A helical minibinder against cytochrome c556

The starting design was a 94-residue minibinder of four helices, modelled against cytochrome c556 from Rhodocyclales. It met the target mainly through two loops and the helix ends beside them.

Target sequence: MRKKILLLSLALPLLLTACGEPADTHPDKPVTQRRAAFNTILKAFEPMGMMLRDKRYDANTFLQSAEKLEAAKEGPWRHFTADSNYPPTKATDKVWSEAAQFETERQGFLAATGKLLEAARSKDEAKVRPAYEAVHDACRSCHKTFKK

Starting binder sequence: QFIISDEEIEELRRYAQSGGTDILKGIKLAKRFYRRLLRKEARGELTDDEEELLEILEEIIQSHQAQEGPDFDEFQEYFQRLYQKVEEVKRKSQ

In silico complex, binder last:
């Protein structure tokens, strides 16, 4: 891709390249904003899974990550505005056409993150593991219908 | 000498087998390989096999930038594909 772009700068504009992802040209940039908000969630969530997989659970460090996840969990959803179903979104049309199901998945995710924070506060690894898996599963459940 | 160390290949193997929970760590490692290969390209030293690695790395990095939620299954497949290619290129470089 990168090398084809260089060749085309010498002959013709991007019309000769494979179709690329369009820029987020909406003035409010809702696609950009929800991608950034999801990345903040991932930054909080990933260390938790690594800790558990690597058998290096530290209750205080895990709780700090769970608190960051709690602070981030609400960030993406307000950026799924009615006018935000356009390229380059990776969301399916069903986010808007099946809004009740999307809300159910959102609530399932938020409930799972709440239970994970409660488990993290107990400082009990045996409670933390199933609560972590529930958040992981909530991400996959939503993606089955609502991500391209 | 191959540009990616055995320790880095083992790190990549762990990410490729983690069930997708290591997206950011895998991306950080992929960006490290990408920068290293770009420097090699700038010196005119990039092999055809390393060019194939560079293309996979670009795809992975671009897909992360475009994601709208962590897709654990997608990135597990990306890191598995990268791991297989790194092993192949290392084997051919001997």
């Amino acid at each position: 891709m990168r090398k084809k772009i260089l060749l085309l700068s010498l002959a013709l504009p991007l019309l000769l390249t494979a179709c690329g992802e369009p820029a987020d040209t909406h003035p409010d940039k809702p696609v950009t904003q929800r991608r950034a908000a999801f990345n903040t969630i991932l930054k909080a969530f990933e260390p938790m899974g690594m800790m558990l997989r690597d058998k290096r659970y530290d209750a205080n460090t895990f709780l700090q990550s769970a608190e960051k996840l709690e602070a981030a969990k609400e960030g993406p959803w307000r950026h799924f505005t009615a006018d935000s179903n356009y390229p380059p979104t990776k969301a399916t049309d069903k986010v808007w056409s099946e809004a009740a199901q999307f809300e159910t998945e959102r609530q399932g995710f938020l409930a799972a993150t709440g239970k994970l924070l409660e488990a993290a506060r107990s400082k009990d690894e045996a409670k933390v593991r199933p609560a972590y898996e529930a958040v992981h599963d909530a991400c996959r459940s939503c993606h089955k219908t609502f991500k391209k | 000498q191959f540009i990616i160390s055995d320790e880095e290949i083992e790190e990549l193997r762990r990410y490729a087998q983690s069930g997708g929970t290591d997206i950011l760590k895998g991306i950080k490692l992929a960006k490290r390989f990408y920068r290293r290969l770009l420097r090699k390209e700038a010196r005119g030293e990039l092999t055809d096999d390393e060019e194939e690695l560079l293309e996979i790395l670009e795809e992975i990095i671009q897909s992360h930038q475009a994601q709208e939620g962590p897709d654990f299954d997608e990135f597990q497949e990306y890191f598995q594909r990268l791991y297989q290619k790194v092993e192949e290129v290392k084997r051919k470089s001997q």

At the start of the binder's second helix, I23 and L24 lay against target L42, and backbone groups of binder residues 23 to 25 hydrogen-bonded to target E46. In the loop after the third helix, binder E68 reached target R34 and R35. The fourth helix set F72 against target F45, H136 and C139, with acidic neighbors facing target R140 and K147.

All structures and changes in binding described here were computed, not measured. Each mutant of the binder was built on, and compared with, the best design so far, called the template.

The first mutant combined S18Y, E68Q and P70T. S18 had rested on target R53, E68 had formed salt bridges with target R34 and R35, and P70 had touched target L42 and H143. Predicted binding was greatly reduced, and the mutant could not be placed reliably. Glutamine lacks the charge that suits paired arginines, a plausible cause, though the other mutations may have contributed.

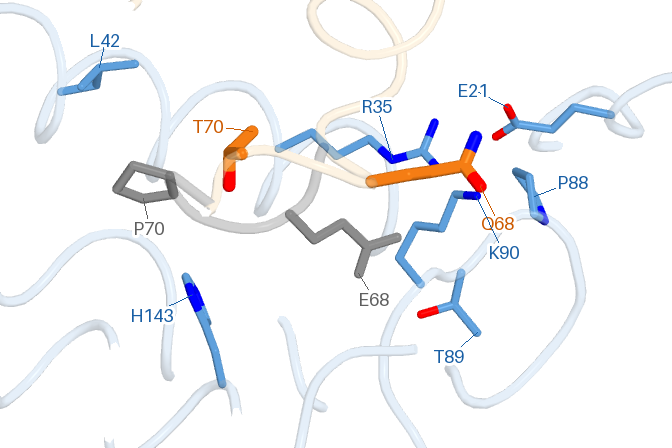
E68Q and P70T laid onto the template's pose near target R35, L42, K90 and H143, with old side chains in gray, new ones in orange and target residues in blue. These views use one predicted model apiece and draw its polar contacts as dashes; some don't hold up in repeat predictions, and the text doesn't count them.

D22S, E58D and E68D altered acids that had paired with target R53, R2, and R34 and R35, respectively. The combination was expected to hurt binding. S22 kept a hydrogen bond to R53, while D58 lost hold of R2. D68 retained its salt bridges but no longer lay against target R35 and F38, and binder D71 lost its salt bridge to target K147. Shorter reach and weaker charge pairing probably shared the blame.

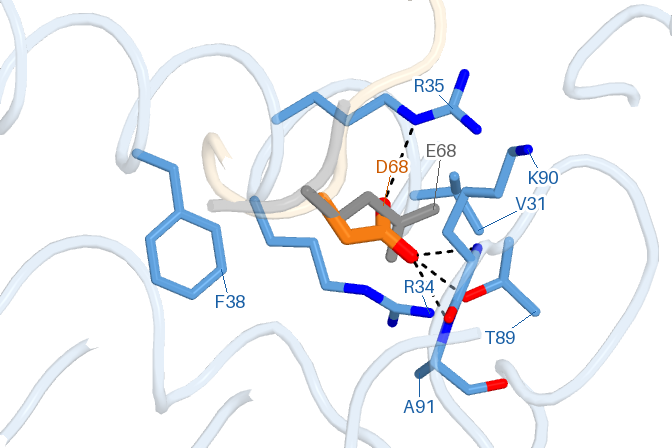
E68D beside target R34, R35, F38, T89 and K90.

Next came I23R, E41D, E51D and E74L. I23 had leaned on target L42, E41 had paired with target R2 and E74 with target K147, and E51 had no lasting contact. These mutations were predicted to impair binding severely, leaving no dependable model of the complex. Putting a charge against a leucine and taking one away from a lysine could both have been costly.

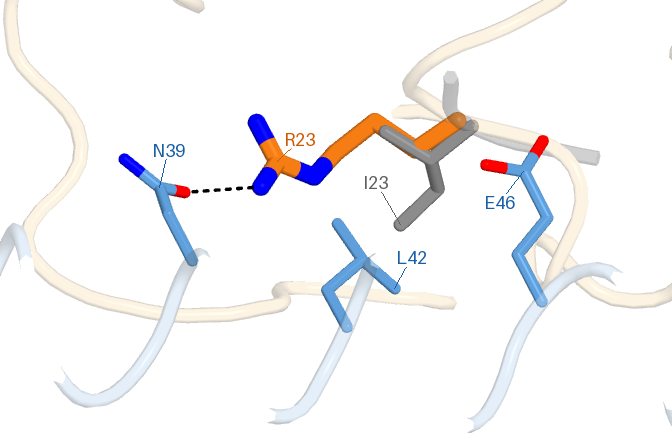
I23R near target N39, L42 and E46.

E74D, made alone, shortened an acid that paired with target K147. Predicted binding was improved, and this mutant became the template. D74 kept the salt bridge, and new contacts appeared between binder A66 and target K90, binder P70 and target C139, and binder D71 and target H143. The shorter side chain may have let the neighboring loop settle closer while preserving the charge pair.

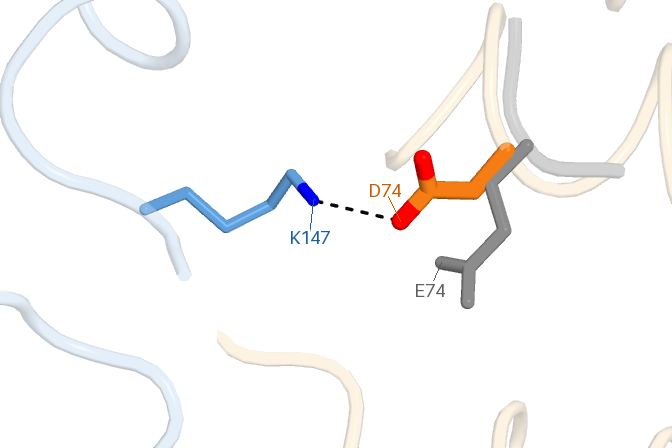
E74D with target K147.

T21I replaced a loop threonine that hydrogen-bonded to target R53. Predicted binding was essentially unchanged, and the mutation was not kept. I21 lay against target G49 and M50, so nonpolar contact apparently made up for the lost hydrogen bond.

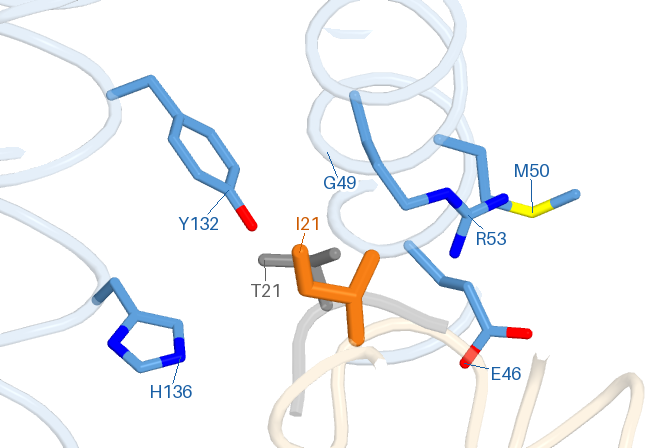
T21I among target G49, M50 and R53.

Q67E, E68Y and F72L were then combined. Q67 had only grazed target R35 and L42, whereas E68 held the target's arginine pair and F72 covered target F45, H136 and C139. Predicted binding fell sharply, and no trustworthy pose emerged. Tyrosine cannot form glutamate's salt bridges, and leucine offers less surface than phenylalanine; either might have accounted for the loss.

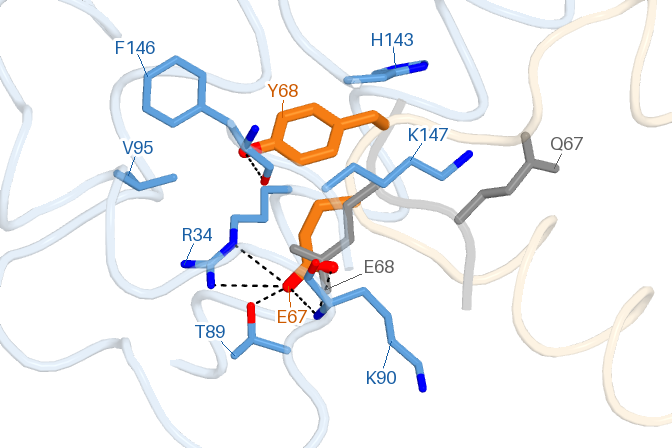
E68Y and Q67E with target R34, T89, K90, H143 and K147.

Another mutant carried A66V, Q67R and F72Y. A66 had touched target K90 and bonded to target R35 through its backbone, Q67 lay at the fringe of the interface, and F72 sat against target F45. The set was expected to hurt binding badly, and its position on the target was uncertain. An arginine near R35 might be repelled, while the added bulk of valine or the hydroxyl of tyrosine might not fit.

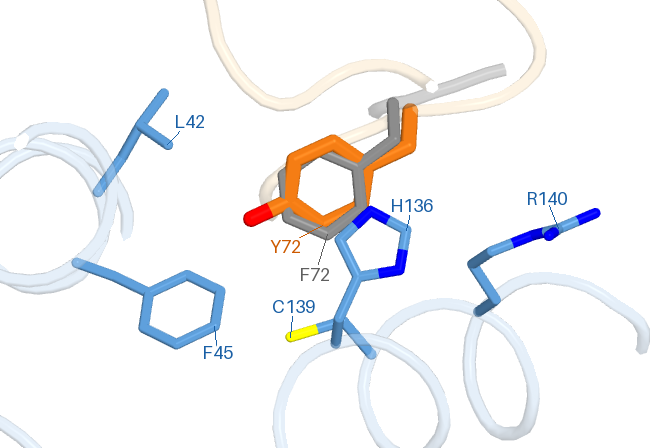
F72Y near target F45, H136, C139 and R140.

T21S, I23F and E68Y changed residues that had contacted target R53, L42, and R34 and R35, respectively. Predicted binding was much reduced, with no well-defined complex. Removing the acid at position 68 was again a likely cause, although a ring at position 23 could also have crowded L42.

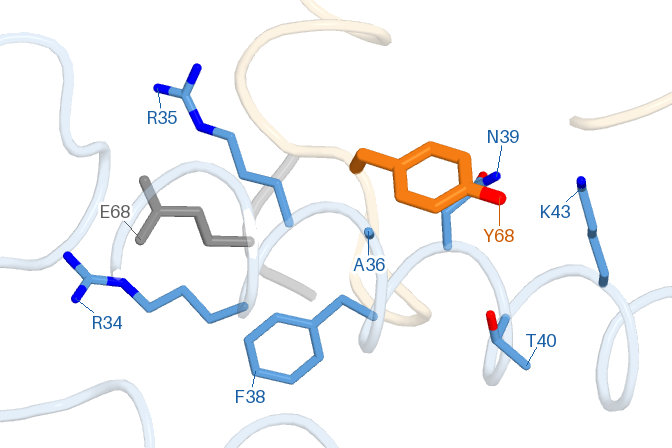
E68Y laid onto the template's pose, with target R34, R35, F38 and N39.

G19D was tested with A66V, Q67E and F72Y. G19 had brushed target H136, A66 and Q67 adjoined target R35, and F72 lay on target F45, H136 and C139. Together they were predicted to impair binding heavily, and the binder found no convincing placement. A66V and F72Y had now fared poorly with either charge at position 67, casting suspicion on that pair without separating its members.

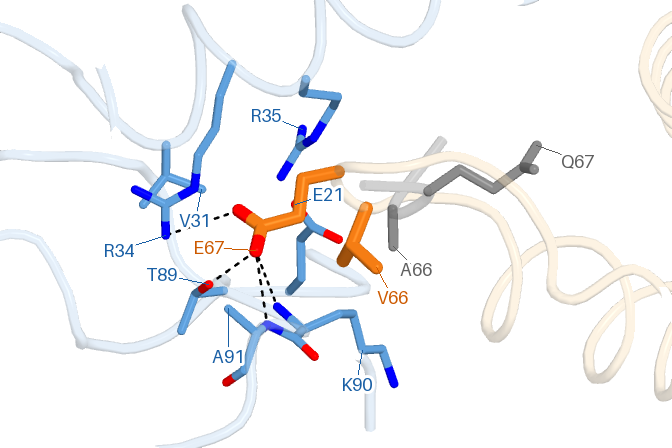
Q67E and A66V near target R34, R35, T89 and K90.

In the mutant with D22M, A42E and E55D, only D22 had a steady contact in the template, its salt bridge to target R53. The changes were expected to help binding, and all three entered the template. M22 settled on target M50, binder T21 lost its hydrogen bond to R53, and binder E42 and D55 made no lasting contact. Contact between methionines may have been worth more than an exposed salt bridge, though effects of the other mutations on the binder's helices could not be excluded.

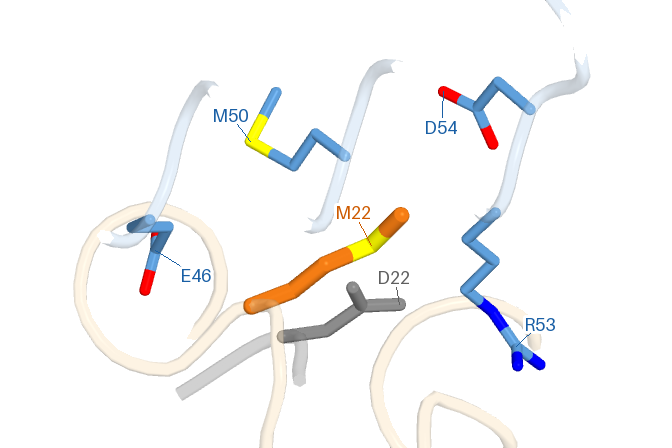
D22M beside target M50, R53 and D54.

Q65L, Q67R, D71E and D73A followed. Both glutamines had lightly touched target R35, while D71 paired with target K147 and D73 with target R140. Predicted binding dropped steeply, and the pose was unresolved. Deleting an acid and adding an arginine would be expected to suit this basic surface poorly.

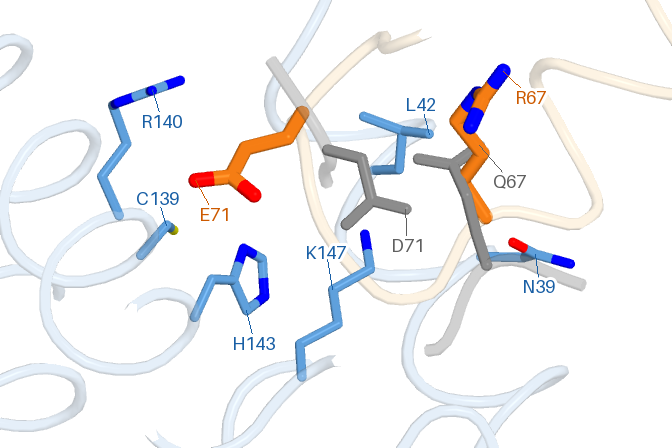
D71E and Q67R with target L42, R140, H143 and K147.

T21F, K25Y, Q67D and V86A were made together. T21 and Q67 had only marginal contacts, K25 lay on target M50 with its backbone bonded to target E46, and V86 had no steady partner. Predicted binding was greatly reduced. Yet F21 reached target Y132 and H136, Y25 spread over target E46, P47 and M50, and D67 paired with target K147. Meanwhile binder A66, E68 and P70 lost touch with target K90, F38 and C139, respectively. That loop may have shifted, but the contacts did not clearly explain so large a loss.

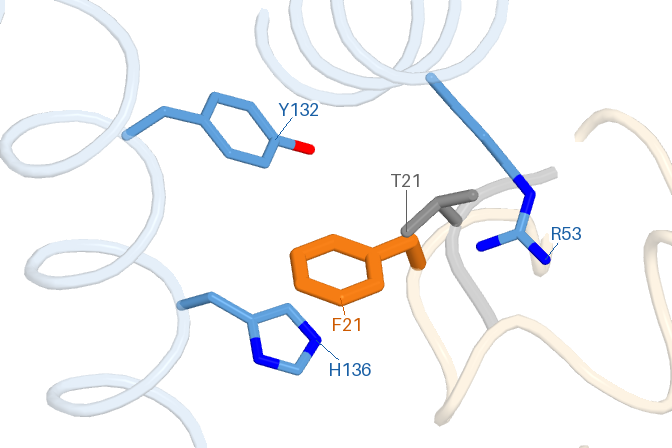
T21F near target R53, Y132 and H136.

The next mutant bore I23R, E42D, Q65D and E68Y. I23 had rested on target L42, binder E42 had no stable contact, Q65 skimmed target R35, and E68 paired with target R34 and R35. A large loss of binding was predicted, and no reliable arrangement was found. I23R and E68Y had each appeared in earlier mutants with this outcome, consistent with a need for an aliphatic residue at 23, an acid at 68, or both.

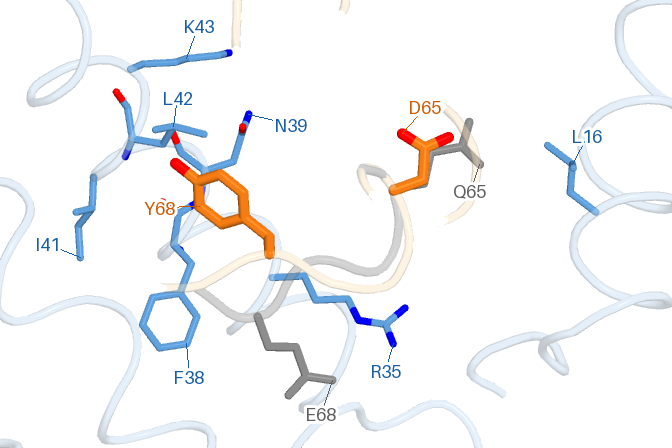
E68Y and Q65D laid onto the template's pose, near target R35, F38, N39 and L42.

P70S, a single mutation, removed a proline that lay against target L42 and C139 and bonded through its backbone to target H143. It was predicted to impair binding. S70 preserved the backbone bond but lost the nonpolar contacts. The proline ring probably supplied both packing surface and stiffness to the loop.

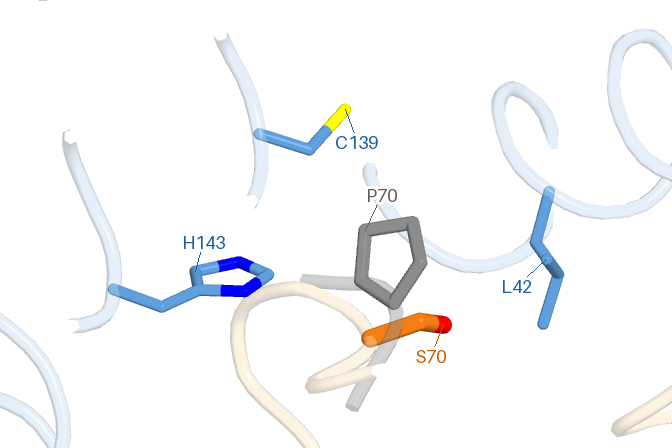
P70S with target L42, C139 and H143.

T21I was tried again, now with Q62E, H64F and A66S. T21 lay loosely near target M50 and R53, Q62 near target G20 and E21, and H64 near target N39, while A66 contacted target R35 and K90. Predicted binding was improved, and all four mutations passed into the template. I21 rested on target G49 and R53, and binder R14 gained a salt bridge to target D54. S66 kept the alanine's contacts, E62 and F64 stayed peripheral, and binder P70 left target C139. Since T21I alone had been neutral in an earlier template, the gain may have depended on its companions or on the neighboring M22.

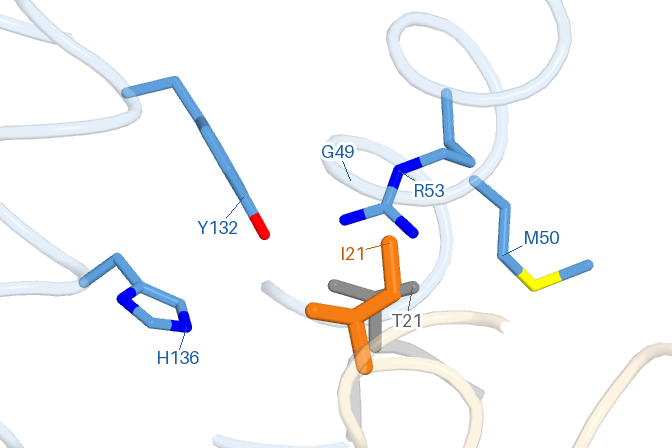
T21I near target G49, M50, R53 and Y132.

I21T, M22E and S66G replaced residues that lay against target G49 and R53, M50, and K90, respectively. They were expected to hurt binding considerably. T21 kept contact only with G49, G66 lost K90, and binder R14 parted from target D54. E22 still touched M50 and paired with R53, but it also came close to the like charge of D54. Repulsion, reduced packing and the flexibility of glycine could all have contributed.

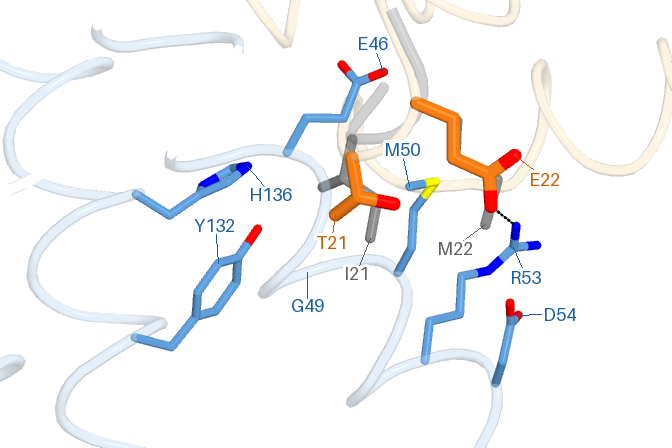
I21T and M22E with target G49, M50, R53 and D54.

K25A was combined with I60T and Y78F. K25 had touched target M50 and bonded to target E46, whereas I60 and Y78 had no steady target contact. Predicted binding stayed about the same, and the template was retained. A25 lost M50 but kept the bond to E46, suggesting that the backbone mattered more here than the side chain.

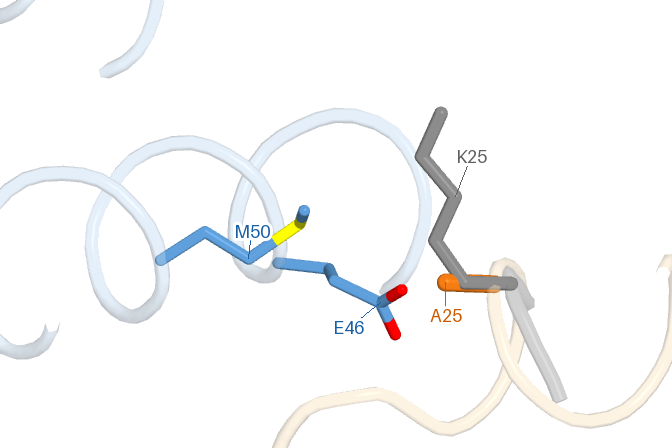
K25A beside target E46 and M50.

The best design overall carried T21I, D22M, A42E, E55D, Q62E, H64F, A66S and E74D. Its predicted binding was far better than that of the starting design, and its interface was modelled with confidence.

Final binder sequence: QFIISDEEIEELRRYAQSGGIMILKGIKLAKRFYRRLLRKEERGELTDDEEELLDILEEIIESFQSQEGPDFDDFQEYFQRLYQKVEEVKRKSQ

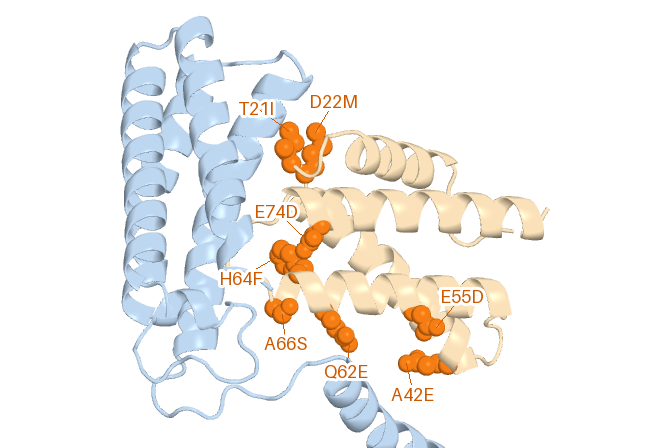
The whole final complex, with the target in pale blue, the binder in pale orange and side chains that differ from the start as orange spheres.

For this target, the predictions favored acids facing its basic residues: binder E68 at R34 and R35, D73 at R140, and D71 and D74 at K147, with aspartate preferred to glutamate at 74. Between these charges they favored nonpolar packing, with binder I23, L24 and P70 on target L42 and binder F72 on target F45, H136 and C139. Backbone groups of binder residues 23 to 25 served target E46. The best design also placed I21 and M22 against target G49, M50 and R53, and kept a small alanine-like residue, serine, at binder position 66.

The predictions disfavored serine in place of binder P70. Mutants that lost the acid at 68, replaced I23 or F72, altered Q67, put valine or glycine at 66, or brought an acid close to target D54 also fared poorly. Those changes always came in groups, so each was a risk to avoid rather than an established cause.